Editing a nanobody against a Thermus YlxR family protein

The target, a YlxR family protein from Thermus: MKHVPIRMCVACRRRRPKGELLRILLTADGFQLDPSGKLPGRGAYVCPDSPECWQEKKLRRFAGSRAKALSEALIALLGGMDGQSTHLPAG

The starting nanobody: QVQLQESGGGSVQAGGSLKLSCAASGRTVEIWQVGWFRQAPGQDREFVATIFGGSGTIYADSVKGRFTISRDNAKNTGYLQMNSLKPEDTAVYYCAAVVVDPRNGSVTFKYWGQGTQVTVSS

In silico complex, binder last:
Amino acid sequence: MKHVPIRMCVACRRRRPKGELLRILLTADGFQLDPSGKLPGRGAYVCPDSPECWQEKKLRRFAGSRAKALSEALIALLGGMDGQSTHLPAG
Amino acid sequence: QVQLQESGGGSVQAGGSLKLSCAASGRTVEIWQVGWFRQAPGQDREFVATIFGGSGTIYADSVKGRFTISRDNAKNTGYLQMNSLKPEDTAVYYCAAVVVDPRNGSVTFKYWGQGTQVTVSS
């Protein structure tokens, strides 16, 4: 029987299979988005399909003072790819 | 630099099928997420489907049960199988992808393709 690792989104706290989540590392200087999962260290996870999970407010407990920058990076990377928007940016 | 190239568009009669491809080329990258979008003349671009992570998928309600998104990581290519096509599916279809450099692991970029025309005749 194959084991499917389960992780919790740091924003909404829902539990999902690890492969459905985007991995994030906090670093000394900021954060790294780690979609491949290859970076060393303990990762945290966020829903890549739920824009509510990218709000600065929802990320503050995990990221502290970096929450605004993390929110902006998630929106820039994932925005418009998530199935939740009715219209897409031009570029 | 990475480019996305859509292919597989064309003309088909209602009820027919087409399979779109979105291939990433340029420097060595891995696709983490592929999205398909479409734009009909005079309309805003709309979401069609996305595949992300290991197996996550989302479809617009208008295509559920008819379209299947998939990908082949070995070929760095995403696919959109479109079955039971209707005239209202007529549009330019765009792919977008989130990619990673497999050597860096953490470097990610979002790229857009140029679009491929799909025309469904009644």

The site spans the target's loop residues Pro35, Pro48, Asp49 and Met81 and helical stretches around Gly19 and Leu77. The nanobody meets it with its binding loops (CDR1, CDR2 and CDR3) and part of its framework. Numbering runs sequentially along each chain, not by an antibody scheme. All structures and binding outcomes here are computed, not measured.

Q: What happens with W32L, in CDR1?

A: It is predicted to be severely damaging. The binder's Trp32 lies against the target's Leu22, Pro35 and Pro48 and hydrogen-bonds to the Pro35 backbone. With leucine, no reliable complex emerges, plausibly because it lacks both the broad ring and its hydrogen-bond donor.

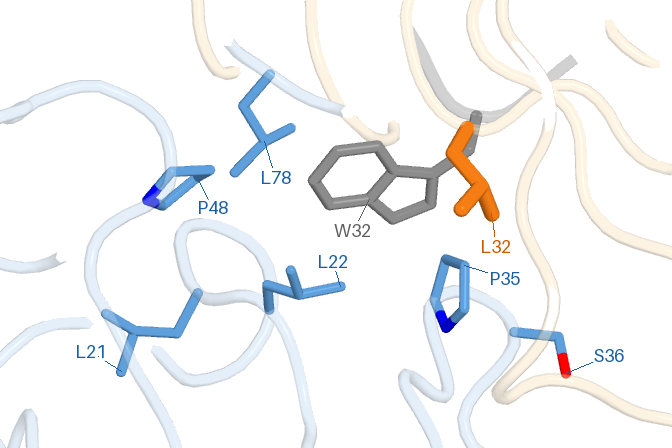
W32L overlaid on the earlier pose near target Leu22, Pro35 and Pro48, with the old side chain gray, the new orange and target residues blue. The close-ups each come from a single predicted structure, whose polar contacts are dashed; some don't hold up in repeat predictions, and the text doesn't count them.

Q: How does W32M fare alongside A96W, in CDR3?

A: The pair comes out far behind in the prediction, with no trustworthy placement. Methionine gives up the ring at target Pro35, while tryptophan may crowd target Met81, which Ala96 touches. Either could be responsible.

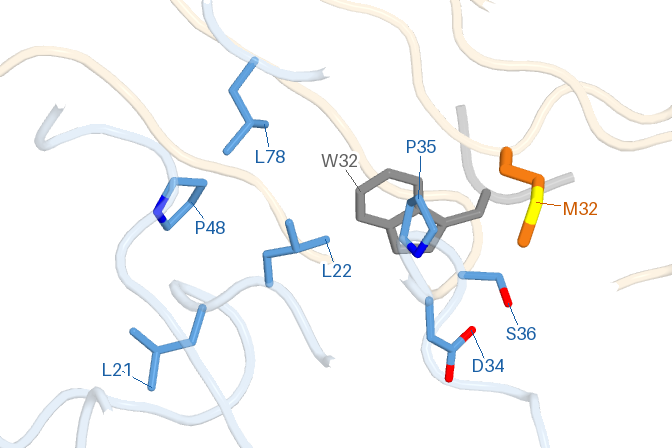
W32M beside target Leu22, Pro35 and Pro48.

Q: What about S106Y, in CDR3?

A: It is greatly inferior by the score. Ser106 only grazes the target's Gln32, Leu33 and Leu39. The variant cannot be placed with confidence, so poor accommodation of the large ring is only an inference.

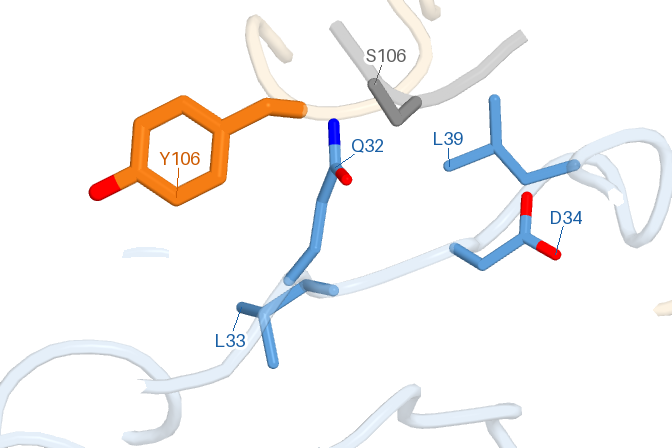
S106Y near target Gln32, Leu33 and Leu39.

Q: And G54E, in CDR2, with S106T?

A: This pair is predicted to be advantageous and becomes the current lead. Glu54 keeps the backbone hydrogen bond to target Gly19 and adds packing there, while Thr106 settles against target Gln32. Either closer fit might help.

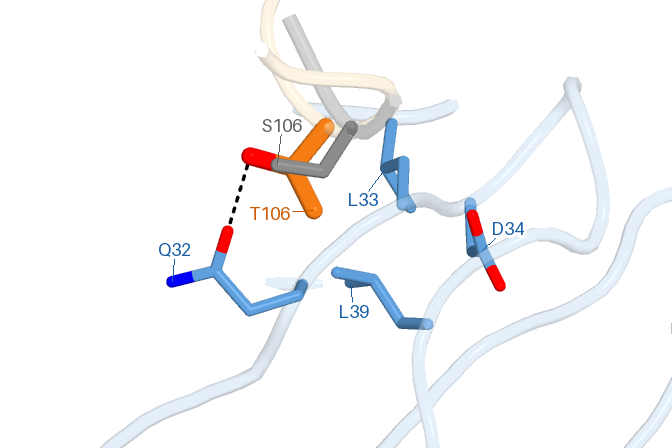
S106T near target Gln32, Leu33 and Leu39.

Q: What comes of E30M, in CDR1, with G56Y, in CDR2?

A: The variant falls behind in the prediction. Tyr56 rests on the target's Gly19 and Glu20, where glycine hardly reached Glu20. Met30, however, forfeits the salt bridge to target Lys38 and finds no lasting contact. The lost charge pair or the added bulk could explain the result.

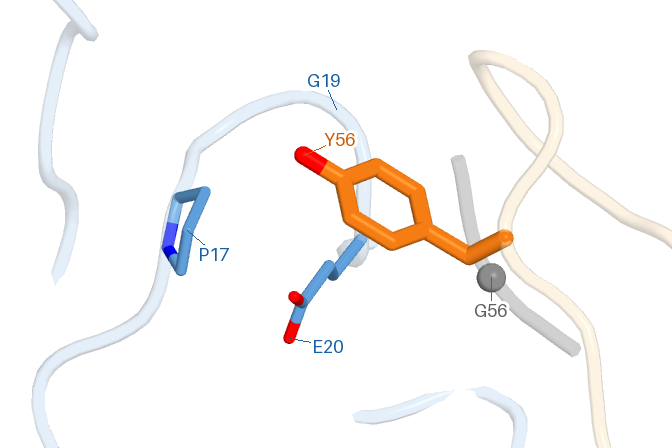
G56Y beside target Pro17, Gly19 and Glu20.

Q: How does W32I do with V100I, in CDR3?

A: The prediction is heavy damage. The binder's Trp32 and Val100 both touch target Pro35, and the variant has no dependable pose. Losing tryptophan again seems the likely cause, though V100I is not tested alone.

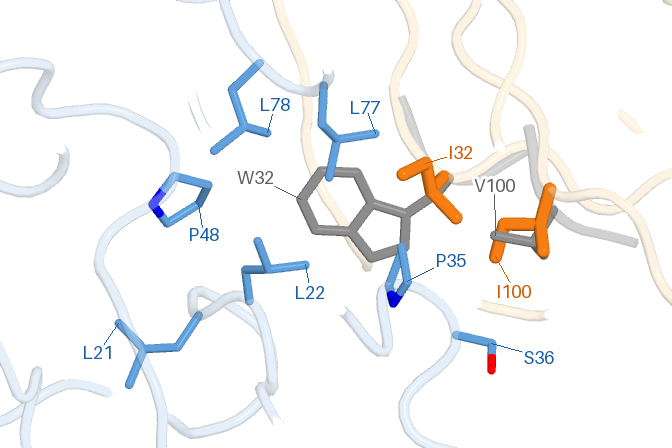
W32I and V100I around target Leu22, Pro35 and Leu77.

Q: What do A97K and G105S, both in CDR3, do?

A: They are far inferior by the score. Ala97 only brushes target Met81, and Gly105 skims the target from Leu33 to Ser36. No credible complex is modelled, and such faint contacts do not explain why. The loop's shape may be disturbed.

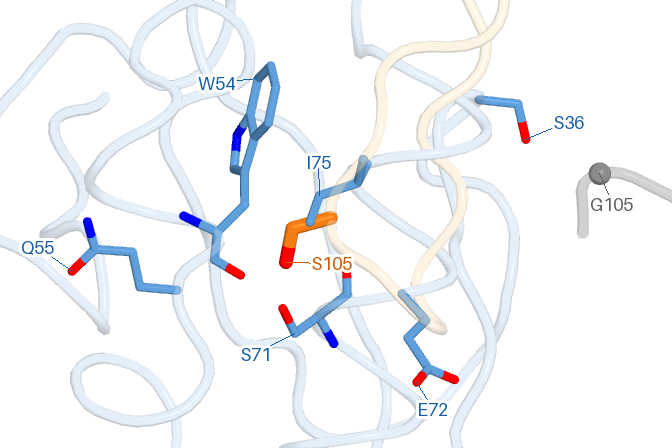
G105S overlaid on the earlier pose, with target Ser36, Trp54 and Ile75.

Q: How does G56I fare alone?

A: It comes out far behind in the prediction. Unlike glycine, Ile56 presses against the target's Glu20 and Asp49, and the binder's Trp32 gains target Leu78. But the binder's Phe52 loses Glu20, and its Glu54 loses both packing and hydrogen bond at target Gly19. The branched side chain appears to displace CDR2.

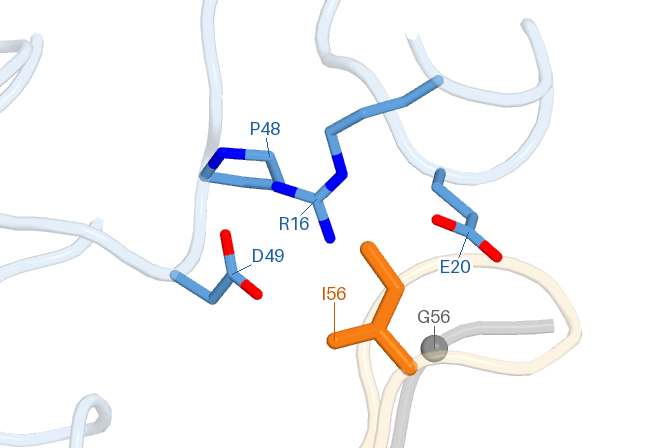
G56I near target Glu20 and Asp49.

Q: What about E54L with A96L?

A: Together they are predicted to be damaging. Leu54 keeps glutamate's contacts with target Gly19, and Leu96 reaches target Pro89 as well as Met81. Despite other new contacts, the binder's Phe37 loses target Gly80 and its Lys110 loses Met81. Bulk at 96 may unsettle these neighbours, although the lost charge at 54 could also matter.

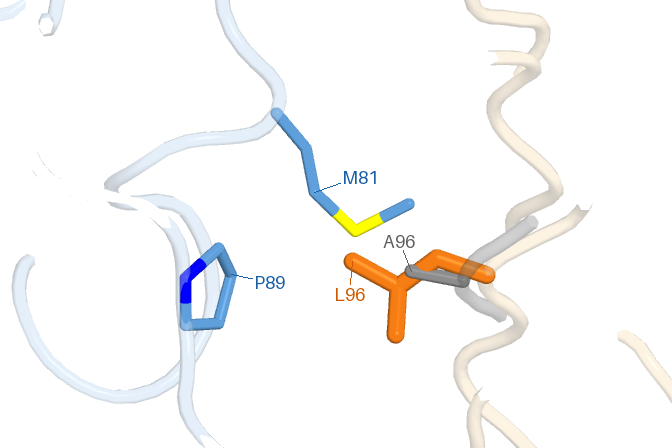
A96L beside target Met81 and Pro89.

Q: What follows from T106G?

A: It is superior by the score and joins the current lead. Threonine's packing against target Gln32 disappears, leaving glycine just grazing target Leu33 and Pro35. Contacts do not explain the gain; glycine may let CDR3 adopt a more comfortable backbone shape.

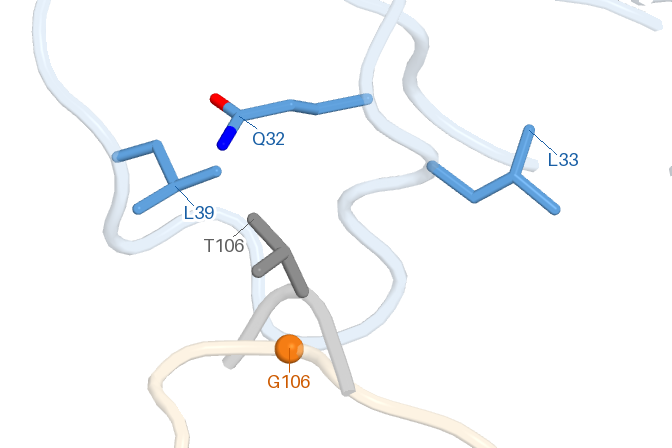
T106G near target Gln32, Leu33 and Leu39.

Q: How does T108Y, in CDR3, compare?

A: It is inferior by the score. Tyrosine retains threonine's contacts with the target's Pro35 and Leu77 and adds Leu33, while the binder's Gly106 backbone gains a hydrogen bond to target Gln32. These additions leave the decline unexplained, and show that more contact need not mean better predicted binding.

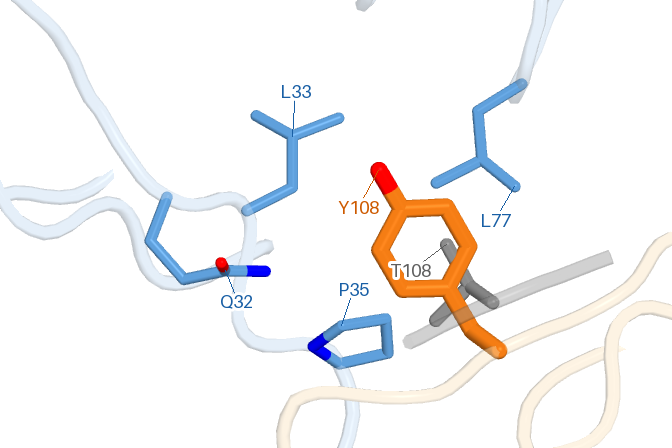
T108Y among target Leu33, Pro35 and Leu77.

Q: And G56A with V98I, in CDR3?

A: The pair comes out ahead in the prediction and is carried forward. Ala56 now rests on target Glu20, and Ile98 keeps valine's partners, target Leu77 and Met81. The binder's Ser55 loses a backbone hydrogen bond to target Gly19. Each edit adds just one carbon, and either may fill space without crowding.

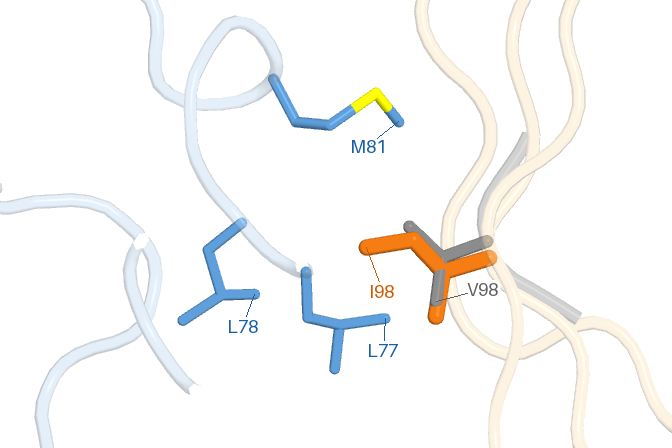
V98I beside target Leu77, Leu78 and Met81.

Q: What happens with I98E and V100T?

A: They are predicted to be very damaging, leaving no reliable pose. Ile98 covered the target's Leu77 and Met81, and Val100 its Pro35. Burying a charge or a hydroxyl against these nonpolar surfaces is probably costly, though the effects are not separated.

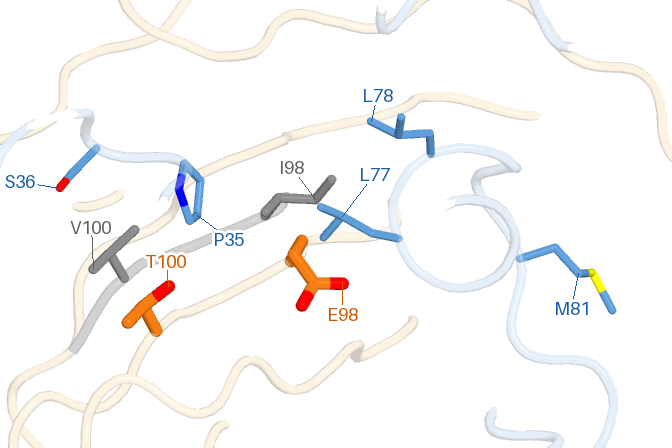
I98E and V100T near target Pro35, Leu77 and Met81.

Q: What does I58K, in CDR2, do?

A: It is predicted to be tolerated, about level with the current lead, and is not kept. Lysine touches target Asp49 as isoleucine did, adding a salt bridge and a hydrogen bond to its backbone. The binder's Arg45 loses target Leu88. That loss, or the cost of stripping water from charges, may cancel the benefit.

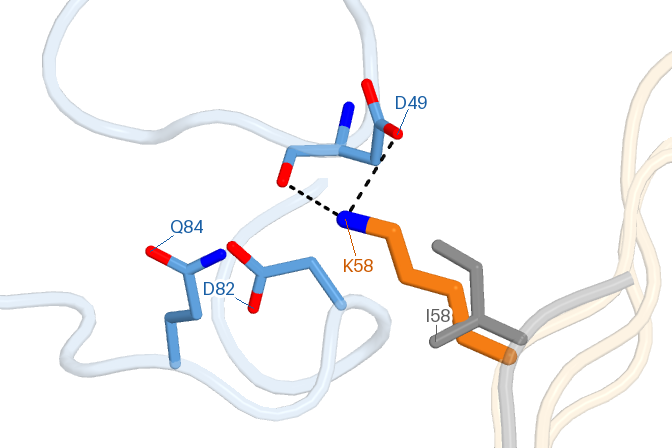
I58K near target Asp49, Asp82 and Gln84.

Q: How about G35T, in CDR1, with G53S, in CDR2?

A: This variant lands far behind in the prediction. The glycines scarcely reached target Met81 and Gly19, respectively. Thr35 now touches Met81 and hydrogen-bonds to its backbone, while Ser53 bonds to the Gly19 backbone and meets target Glu20. The binder's Phe37 loses Met81. One or both positions may need glycine's small size or flexibility.

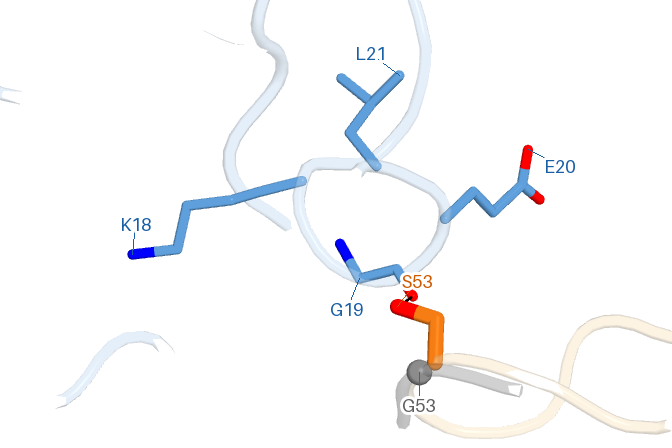
G53S beside target Gly19 and Glu20.

Q: What comes of Q33A, in CDR1, with I58V?

A: The pair is predicted to be advantageous and becomes the current lead. Ala33 gives up glutamine's packing and hydrogen bond at target Met81, and Val58 draws back from target Asp49. The binder's Thr50 takes over both Met81 interactions, and its Phe52 trades target Glu20 for Leu78. Trimming either side chain may let neighbours settle closer.

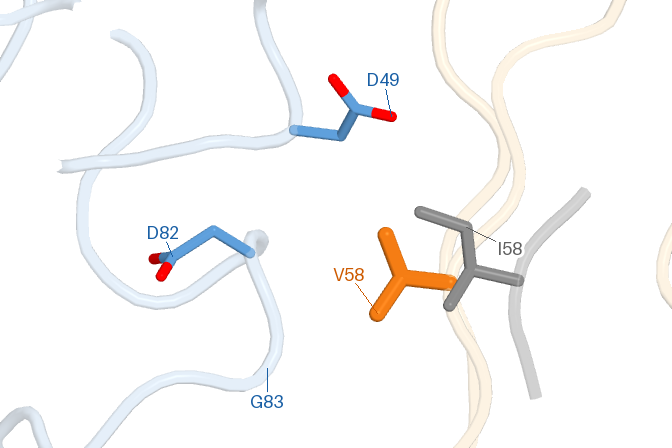
I58V near target Asp49, Asp82 and Gly83.

The best design overall carries Q33A, G54E, G56A, I58V, V98I and S106G, and is far ahead of the start in the prediction: QVQLQESGGGSVQAGGSLKLSCAASGRTVEIWAVGWFRQAPGQDREFVATIFGESATVYADSVKGRFTISRDNAKNTGYLQMNSLKPEDTAVYYCAAIVVDPRNGGVTFKYWGQGTQVTVSS

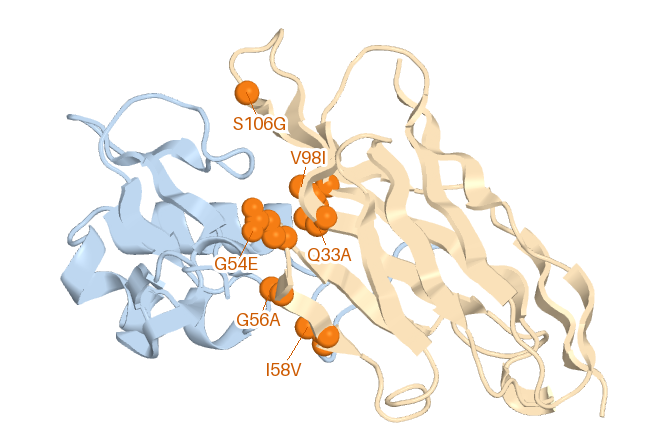
The final complex, target pale blue and binder pale orange, with side chains that differ from the start as orange spheres.

The predictions favor a largely nonpolar interface. That means tryptophan at binder position 32, against the target's Leu22, Pro35, Pro48 and Leu78, and modest hydrophobic side chains at 98 and 100, over its Leu77, Met81 and Pro35. The binder's aromatic Phe37 and Phe52, never edited, add packing. Its Thr50 and Lys110 side chains and Glu54 backbone hydrogen-bond to the target's backbone, and its acidic Glu30 pairs with target Lys38.

Around these contacts, the favored designs keep binder residues small: alanine at 33, 56, 96 and 97, and glycine at 35, 53, 105 and 106, though most of that evidence comes from paired edits. Position 58 is more permissive. The predictions argue against replacing Trp32, making 98 and 100 polar together, or putting bulky side chains at 56, 96, 106 or 108, even where they add contacts.